The target was a peptidase from Deinococcus.

Target sequence: MNTRIILSTLLLTLPLTPTAHAQTDTAARKAIQTQLKTSTTFYLGKGYKTINADMLDINFLDEGDADSELVYTLTSGREYLIYGVCDEDCSDLDINVYDAKGNLIATDEEEDDVPAVSVKVTKTADYTVEVVMAACDNDPCYYAVDVLQKK

Starting minibinder sequence: VRERARRVRRLFKGLRRKLNEEFGLSKEDFEAFLAFSKEFRRKYGLSANPEERRRGRRPLRGPITLADILRESPFLRRVNPRLFRRFVRVAQ

Predicted starting complex, target first:
């Protein structure tokens, strides 16, 4: 009579975990990579081209915080599109563009998670792109920014 | 809480838009205004961070209004007095 005792050892089996939507760092980065690919495909179809061959940085911010360390050398006579993507906990991402003197020259503060700003550059210089995590339901929210050039 | 946080976000974005349209904003100006928005949300328990929500509860007895934001605007005066004066003009 030896089969009844084994049932107590099954209480710790892992197989039927409830579905959790906990976002790990790896899962968040993959989600952002997918959104970047989708957005790039969309904008390439709108007459934009990539200007950066390097892998885009994926980062995270708490609600109300900003990343103001993104600097791009932009060329006079060209038009650029600066867009952002963020994860499913993010419902509002804003973009600001500053000239070399620190003046705000373009902004997207629409209440959405797919911000985009066009800049017609009249002076070749370093421009600062600032990303604001305007709404994040569960800190931190992941995001990325990309810069495209109009053909 | 989420609805109040969304209302606060909309009010601050409207004020920022008016500030930029009337005066223009520098990076310094915007960052002071962002700090003000964040401090307001902290004080009123509207932060996304649970610990900050617990500490920052200030009672509200209805929809958040511009008067509530103006009441908290001394914070902005301390961080950027020039922006504060402009803010008061657009928040009337």
């Amino acid at each position: 009579m030896n089969t009844r005792i084994i049932l107590s050892t099954l209480l710790l089996t892992l197989p039927l975990t409830p579905t959790a939507h906990a976002q790990t760092d790896t899962a968040a980065r993959k989600a952002i990579q997918t959104q970047l690919k989708t957005s790039t495909t969309f904008y390439l179809g709108k007459g934009y081209k990539t200007i950066n061959a390097d892998m885009l940085d994926i980062n995270f911010l708490d609600e109300g915080d900003a990343d103001s360390e993104l600097v791009y050398t932009l060329t006079s006579g060209r038009e650029y599109l600066i867009y952002g993507v963020c994860d499913e906990d993010c419902s509002d991402l804003d973009i600001n563009v500053y000239d070399a003197k620190g003046n705000l020259i373009a902004t997207d503060e629409e209440e959405d998670d797919v911000p985009a700003v066009s800049v017609k550059v009249t002076k070749t210089a370093d421009y600062t792109v600032e990303v604001v995590m305007a709404a994040c339901d569960n800190d931190p929210c992941y995001y990325a920014v990309d810069v495209l050039q109009k053909k | 809480v989420r609805e109040r946080a969304r209302r606060v976000r909309r009010l601050f974005k409207g004020l920022r838009r008016k500030l930029n349209e009337e005066f223009g904003l520098s990076k310094e100006d915007f960052e002071a205004f962002l700090a003000f928005s964040k401090e307001f949300r902290r004080k009123y328990g509207l932060s996304a961070n649970p610990e900050e929500r617990r500490r920052g509860r200030r009672p509200l007895r209805g929809p958040i209004t511009l008067a509530d934001i103006l009441r908290e605007s001394p914070f902005l005066r301390r961080v950027n007095p020039r922006l504060f004066r402009r803010f008061v003009r657009v928040a009337q």

Every structure and binding outcome described here came from computation rather than experiment.

The first candidate carried the binder mutations R16H and A48Y and, compared with the starting design, was predicted to have reduced affinity. R16, on helix 1, had formed a salt bridge with target E109, and loop residue A48 had rested against target E63. The variant could not be placed reliably on the target, possibly because of lost charge or added bulk, and the starting sequence remained the working design.

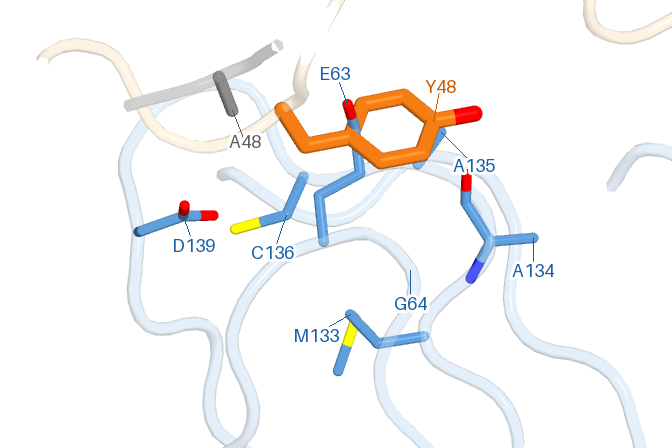
A48Y is shown near target E63 and A135, with the old side chain gray, the new one orange and target residues blue. Throughout, dashed lines are the polar contacts of just the one model drawn; the description keeps to bonds found in a majority of the models.

Next to the working design, the K13H/S26E variant was predicted to bind worse. Binder K13 had paired with target D92 and D94 and hydrogen-bonded to the E109 backbone, whereas binder S26 was peripheral. No dependable complex emerged, but a shorter, mostly neutral histidine would plausibly serve this acidic cluster poorly.

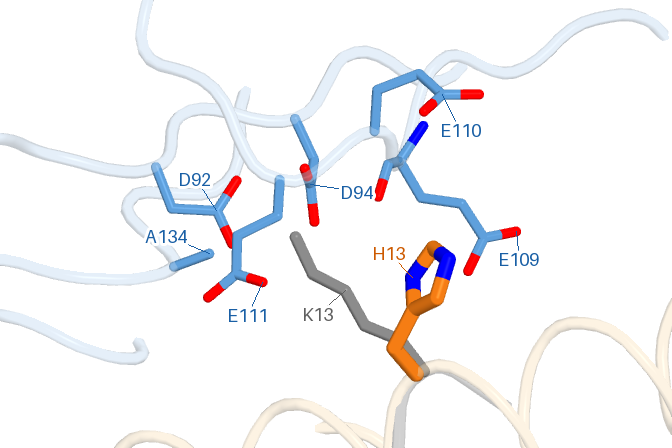
K13H is shown with target D92, D94 and E109.

R16Y with K27I was expected to leave the binder binding less tightly. K27, on helix 2, had lain against target Y98 and shared a backbone hydrogen bond with target G102. The new contacts were uncertain, although tyrosine could not reproduce the salt bridge from R16 to target E109.

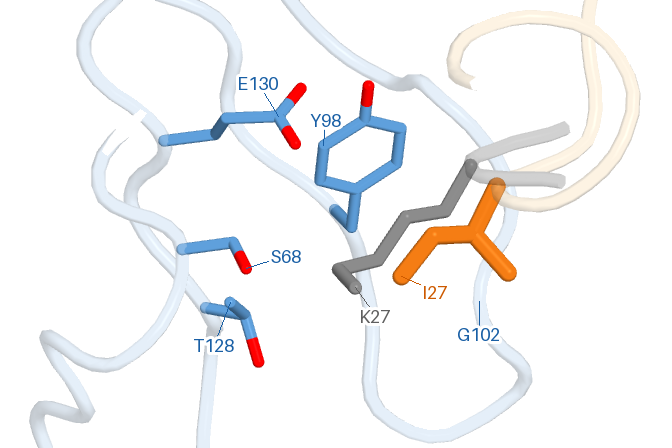
K27I is shown beside target Y98 and G102.

F30Q with N49G, compared with the working design, was predicted to reduce affinity. Binder F30 had covered target E130 and V132 on a strand, while N49 had only grazed target D139. With no trustworthy placement, lost ring packing and a looser loop were both possible causes.

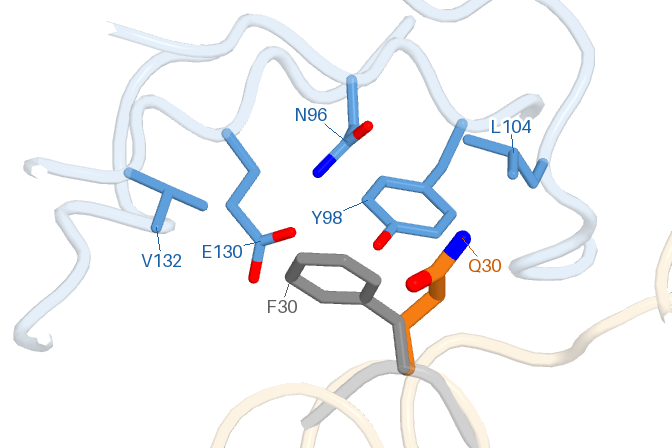
F30Q is shown among target Y98, E130 and V132.

Next to the working design, the K27D/K38R variant bound worse in the model. Its position on the target was unresolved. Aspartate at 27 may have been repelled by the acidic surface, and arginine, though still positive, may not have matched the geometry of the salt bridge from binder K38 to target D65.

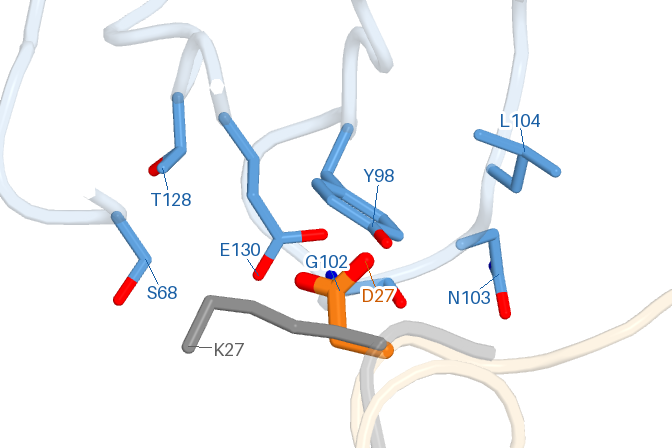
K27D is shown with target Y98, G102 and E130.

R10E and R17A were expected to loosen binding. Binder R10 had formed a salt bridge with target E111, and R17 had brushed target E109. No reliable arrangement was found, but reversing the charge opposite E111 probably turned attraction into repulsion.

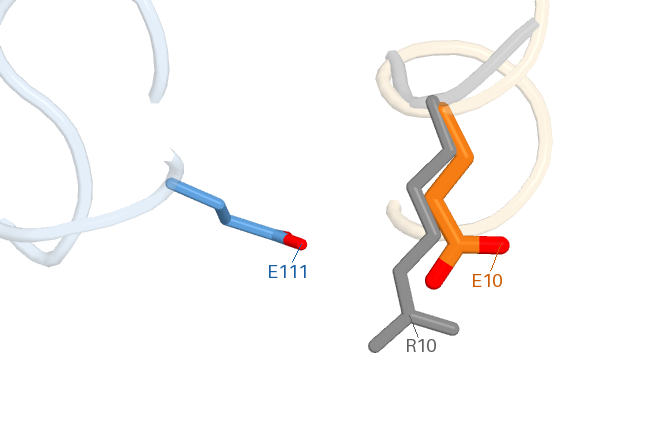
R10E is shown next to target E111.

R16Q with N20I, relative to the working design, was predicted to lower affinity. Binder N20 had made only marginal contact with target L104, and the new side chains could not be located with confidence. Like histidine and tyrosine, glutamine at 16 lacked the charge that had engaged target E109, suggesting a shared weakness.

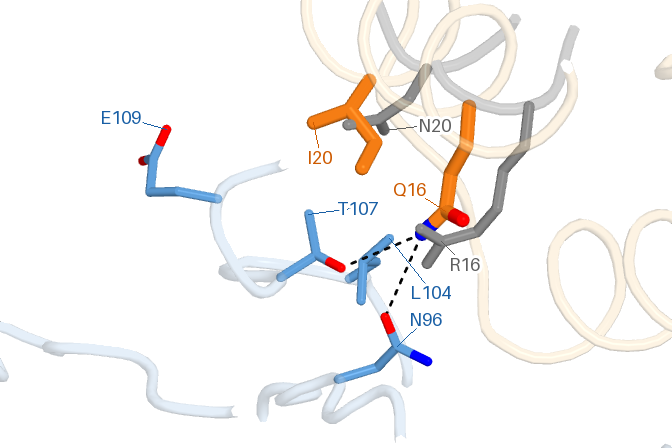
R16Q and N20I are shown with target L104 and E109.

Against the working design, the K27F/S37A variant was computed to bind worse. Binder S37 had no persistent target contact, which pointed toward the loss of the lysine beside target Y98. However, the complex was poorly defined, and an effect of alanine on the binder's fold could not be excluded.

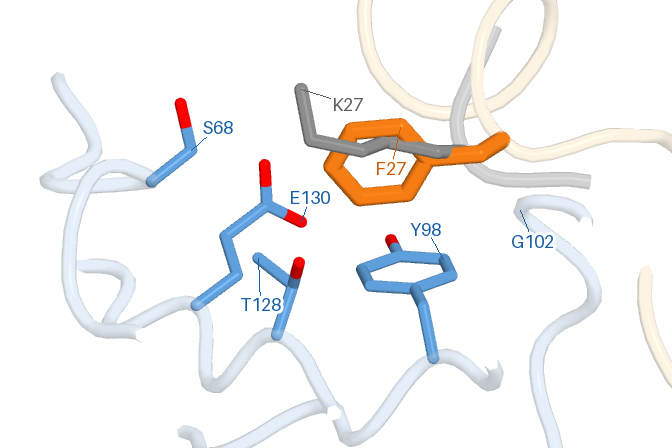
K27F is shown near target S68, Y98 and G102.

N20H with R41M was expected to leave the binder binding far more tightly. Where asparagine had skimmed target L104, H20 packed against it and hydrogen-bonded to its backbone. R41 had lightly touched target E63 and G64, and M41 made no lasting contact. Elsewhere, binder L25 gained packing against target L104, and A48 gained a backbone hydrogen bond to target E63. Histidine, offering both a flat ring and a hydrogen-bonding group, seemed the likelier contributor, but neither mutation was tested alone. Both entered the working design.

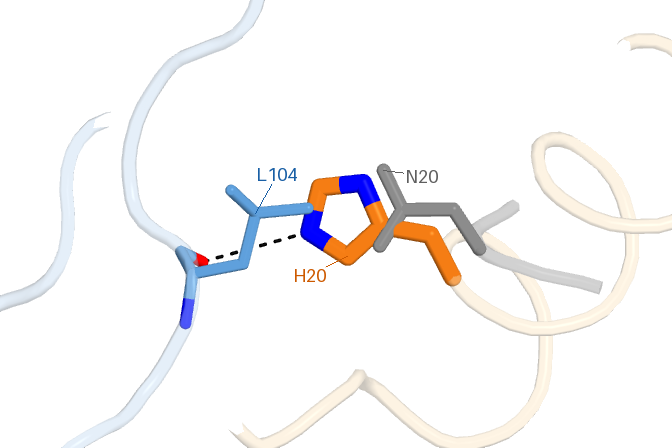
N20H is shown beside target L104.

R2D with L25K, compared with this new working design, was predicted to reduce affinity sharply. Binder R2 had formed salt bridges with target E63 and D137, and L25 had held target L104 through packing and a backbone hydrogen bond. No credible complex resulted, perhaps because aspartate repelled those acids and lysine suited the nonpolar contact poorly.

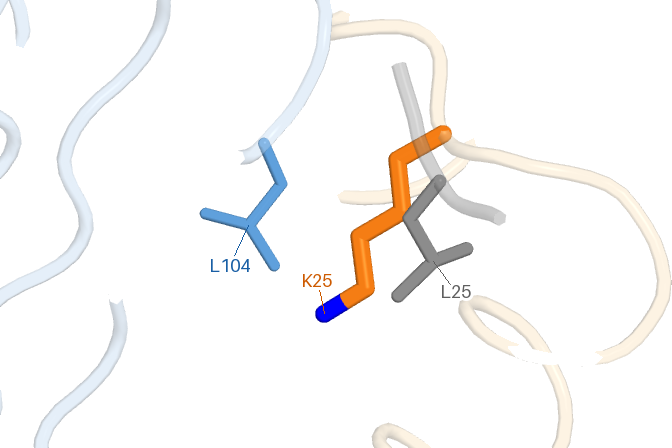
L25K is shown with target L104.

Next to the working design, the R10V/F30I variant was predicted to bind far worse. Valine could not keep the salt bridge from binder R10 to target E111, and isoleucine lacked the broad ring that had met target E130 and V132. Both are also branched near the backbone, which can strain helices, although no reliable structure was available to distinguish these explanations.

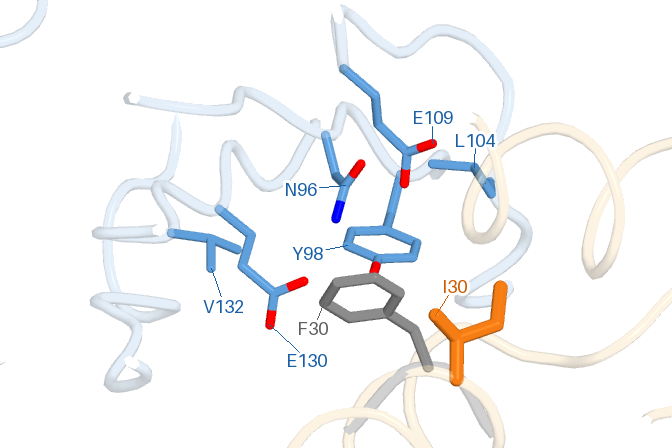
F30I is shown among target Y98, E130 and V132.

K27I and K38H were expected to leave binding much weaker. In the working design, K27 lay against target Y98 and T128, and K38 paired with target D65. The candidate's own contacts were undetermined, but stripping positive charge from helix 2 probably lessened its attraction to the target.

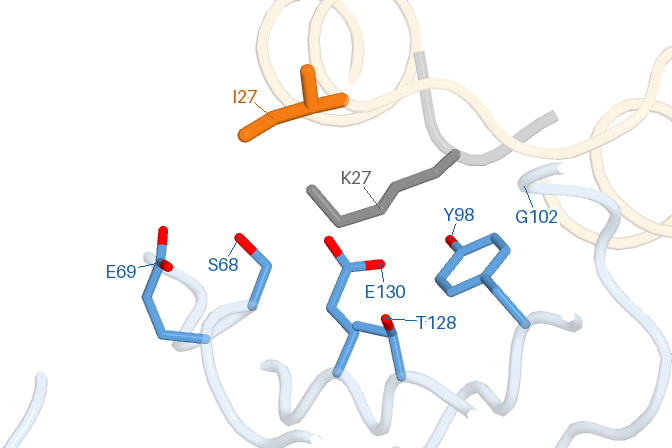
K27I is shown near target E69, Y98 and T128.

K27Y with K38N, compared with the working design, was predicted to reduce affinity greatly. The model offered no firm evidence that tyrosine could replace the lysine's packing against target Y98 and T128. Short, neutral asparagine could not form a salt bridge with target D65, so lost charge was again a plausible cause.

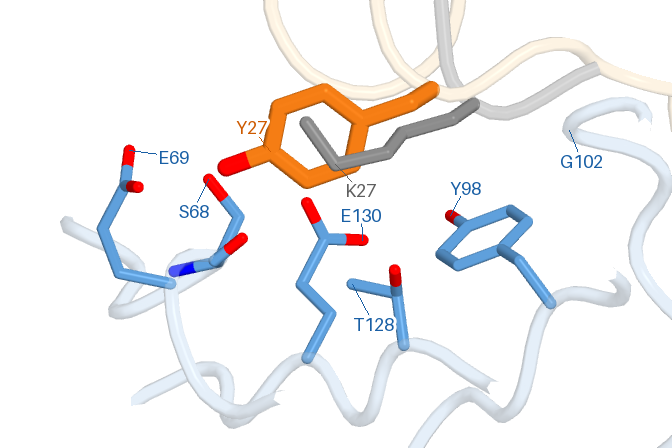
K27Y is shown beside target Y98 and T128.

Beside the working design, the K13R/K27E variant bound far worse in the prediction. It had no well-defined binding position. Arginine kept the charge facing target D92 and D94 but changed its shape, while glutamate at 27 introduced an acid near target E69 and E130. Either could have been responsible.

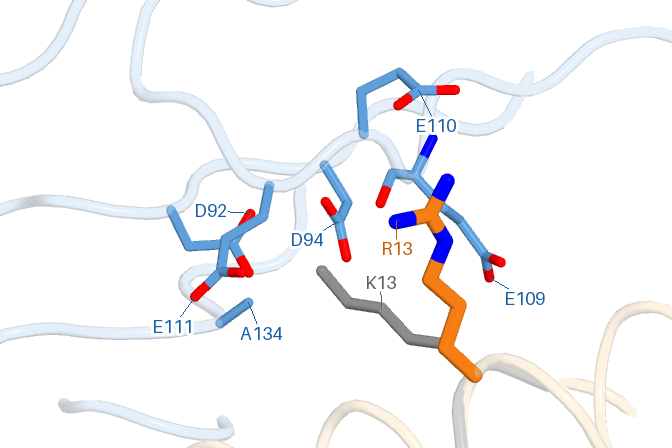
K13R is shown with target D92, D94 and E109.

S26K with F30R was expected to leave the binder binding more tightly. F30 had packed against target E130 and V132, whereas R30 formed a salt bridge with E130 and lay against target Y98. Arginine plausibly suited this spot because its flat, charged tip can meet both an acid and a ring. S26 had grazed target Y98, G102 and N103, and K26 made no stable contact, although its charge may have helped.

The binder also shifted. Its K13 gained packing with target D94, R16 a salt bridge with target E130, and H20 packing with target Y98. The salt bridges from R2 to target D137 and from R10 to target E111 were lost, as was the packing of R16 against target E109. Both mutations were carried forward, their separate contributions unknown.

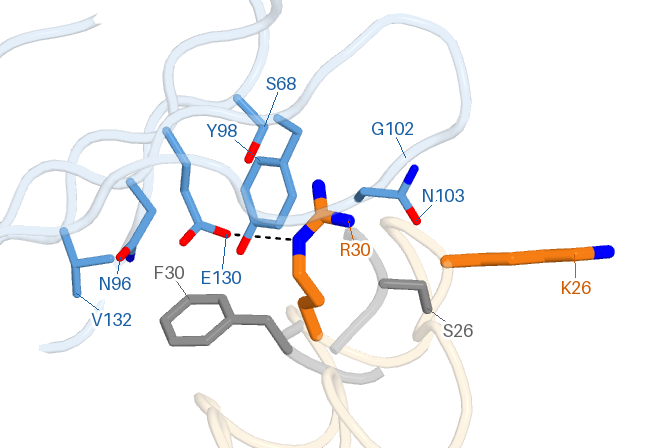
F30R and S26K are shown with target Y98, G102, E130 and V132.

K13A with R30P, compared with the updated working design, was predicted to reduce affinity severely. The mutations removed the side chains that had paired with target D92, D94 and E130, and proline probably disrupted helix 2. No convincing complex was obtained, and the working design was retained.

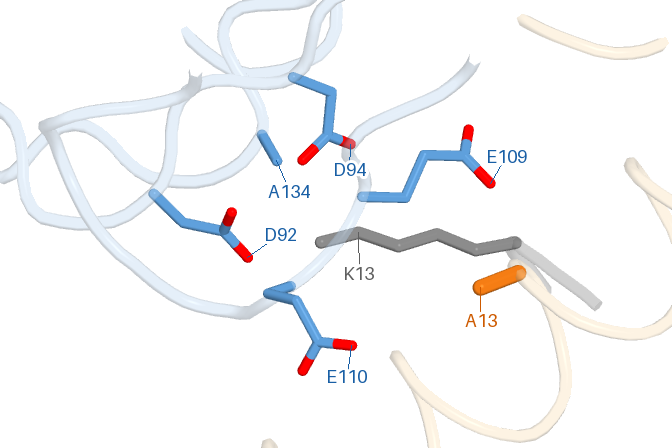
K13A is shown near target D92, D94 and E109.

The best design overall carried N20H, S26K, F30R and R41M. It had a confidently modelled interface and was predicted to bind far better than the start.

Final sequence: VRERARRVRRLFKGLRRKLHEEFGLKKEDREAFLAFSKEFMRKYGLSANPEERRRGRRPLRGPITLADILRESPFLRRVNPRLFRRFVRVAQ

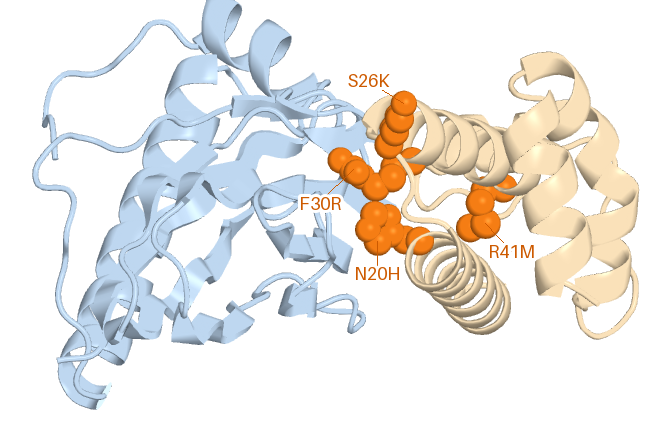
The whole final complex is shown with the target pale blue, the binder pale orange and the side chains that differ from the start as orange spheres.

The predictions favored long, positive side chains facing the target's acids. On binder helix 1, R6 paired with target E111, R9 with D92 and E111, K13 with D92 and D94, R16 with E109 and E130, and R17 with E109. On helix 2, K27 paired with target E69, R30 with E130, and K38 with D65. They also favored a polar ring at binder position 20, where histidine finally lay against target Y98 and hydrogen-bonded to the G102 backbone. Nonpolar binder L34 covered target V132, and the small loop residues S47, A48 and N49 met target E63, A135 and D137.

The predictions disfavored candidates that put acids at binder positions 2, 10, 26 or 27, replaced K13, R16, K27 or K38, or placed glutamine, isoleucine or proline at 30. Positive charge alone did not suffice, since candidates carrying K13R, K38R or L25K also fell behind. Because all mutations came in pairs, these preferences for individual positions remained inferences.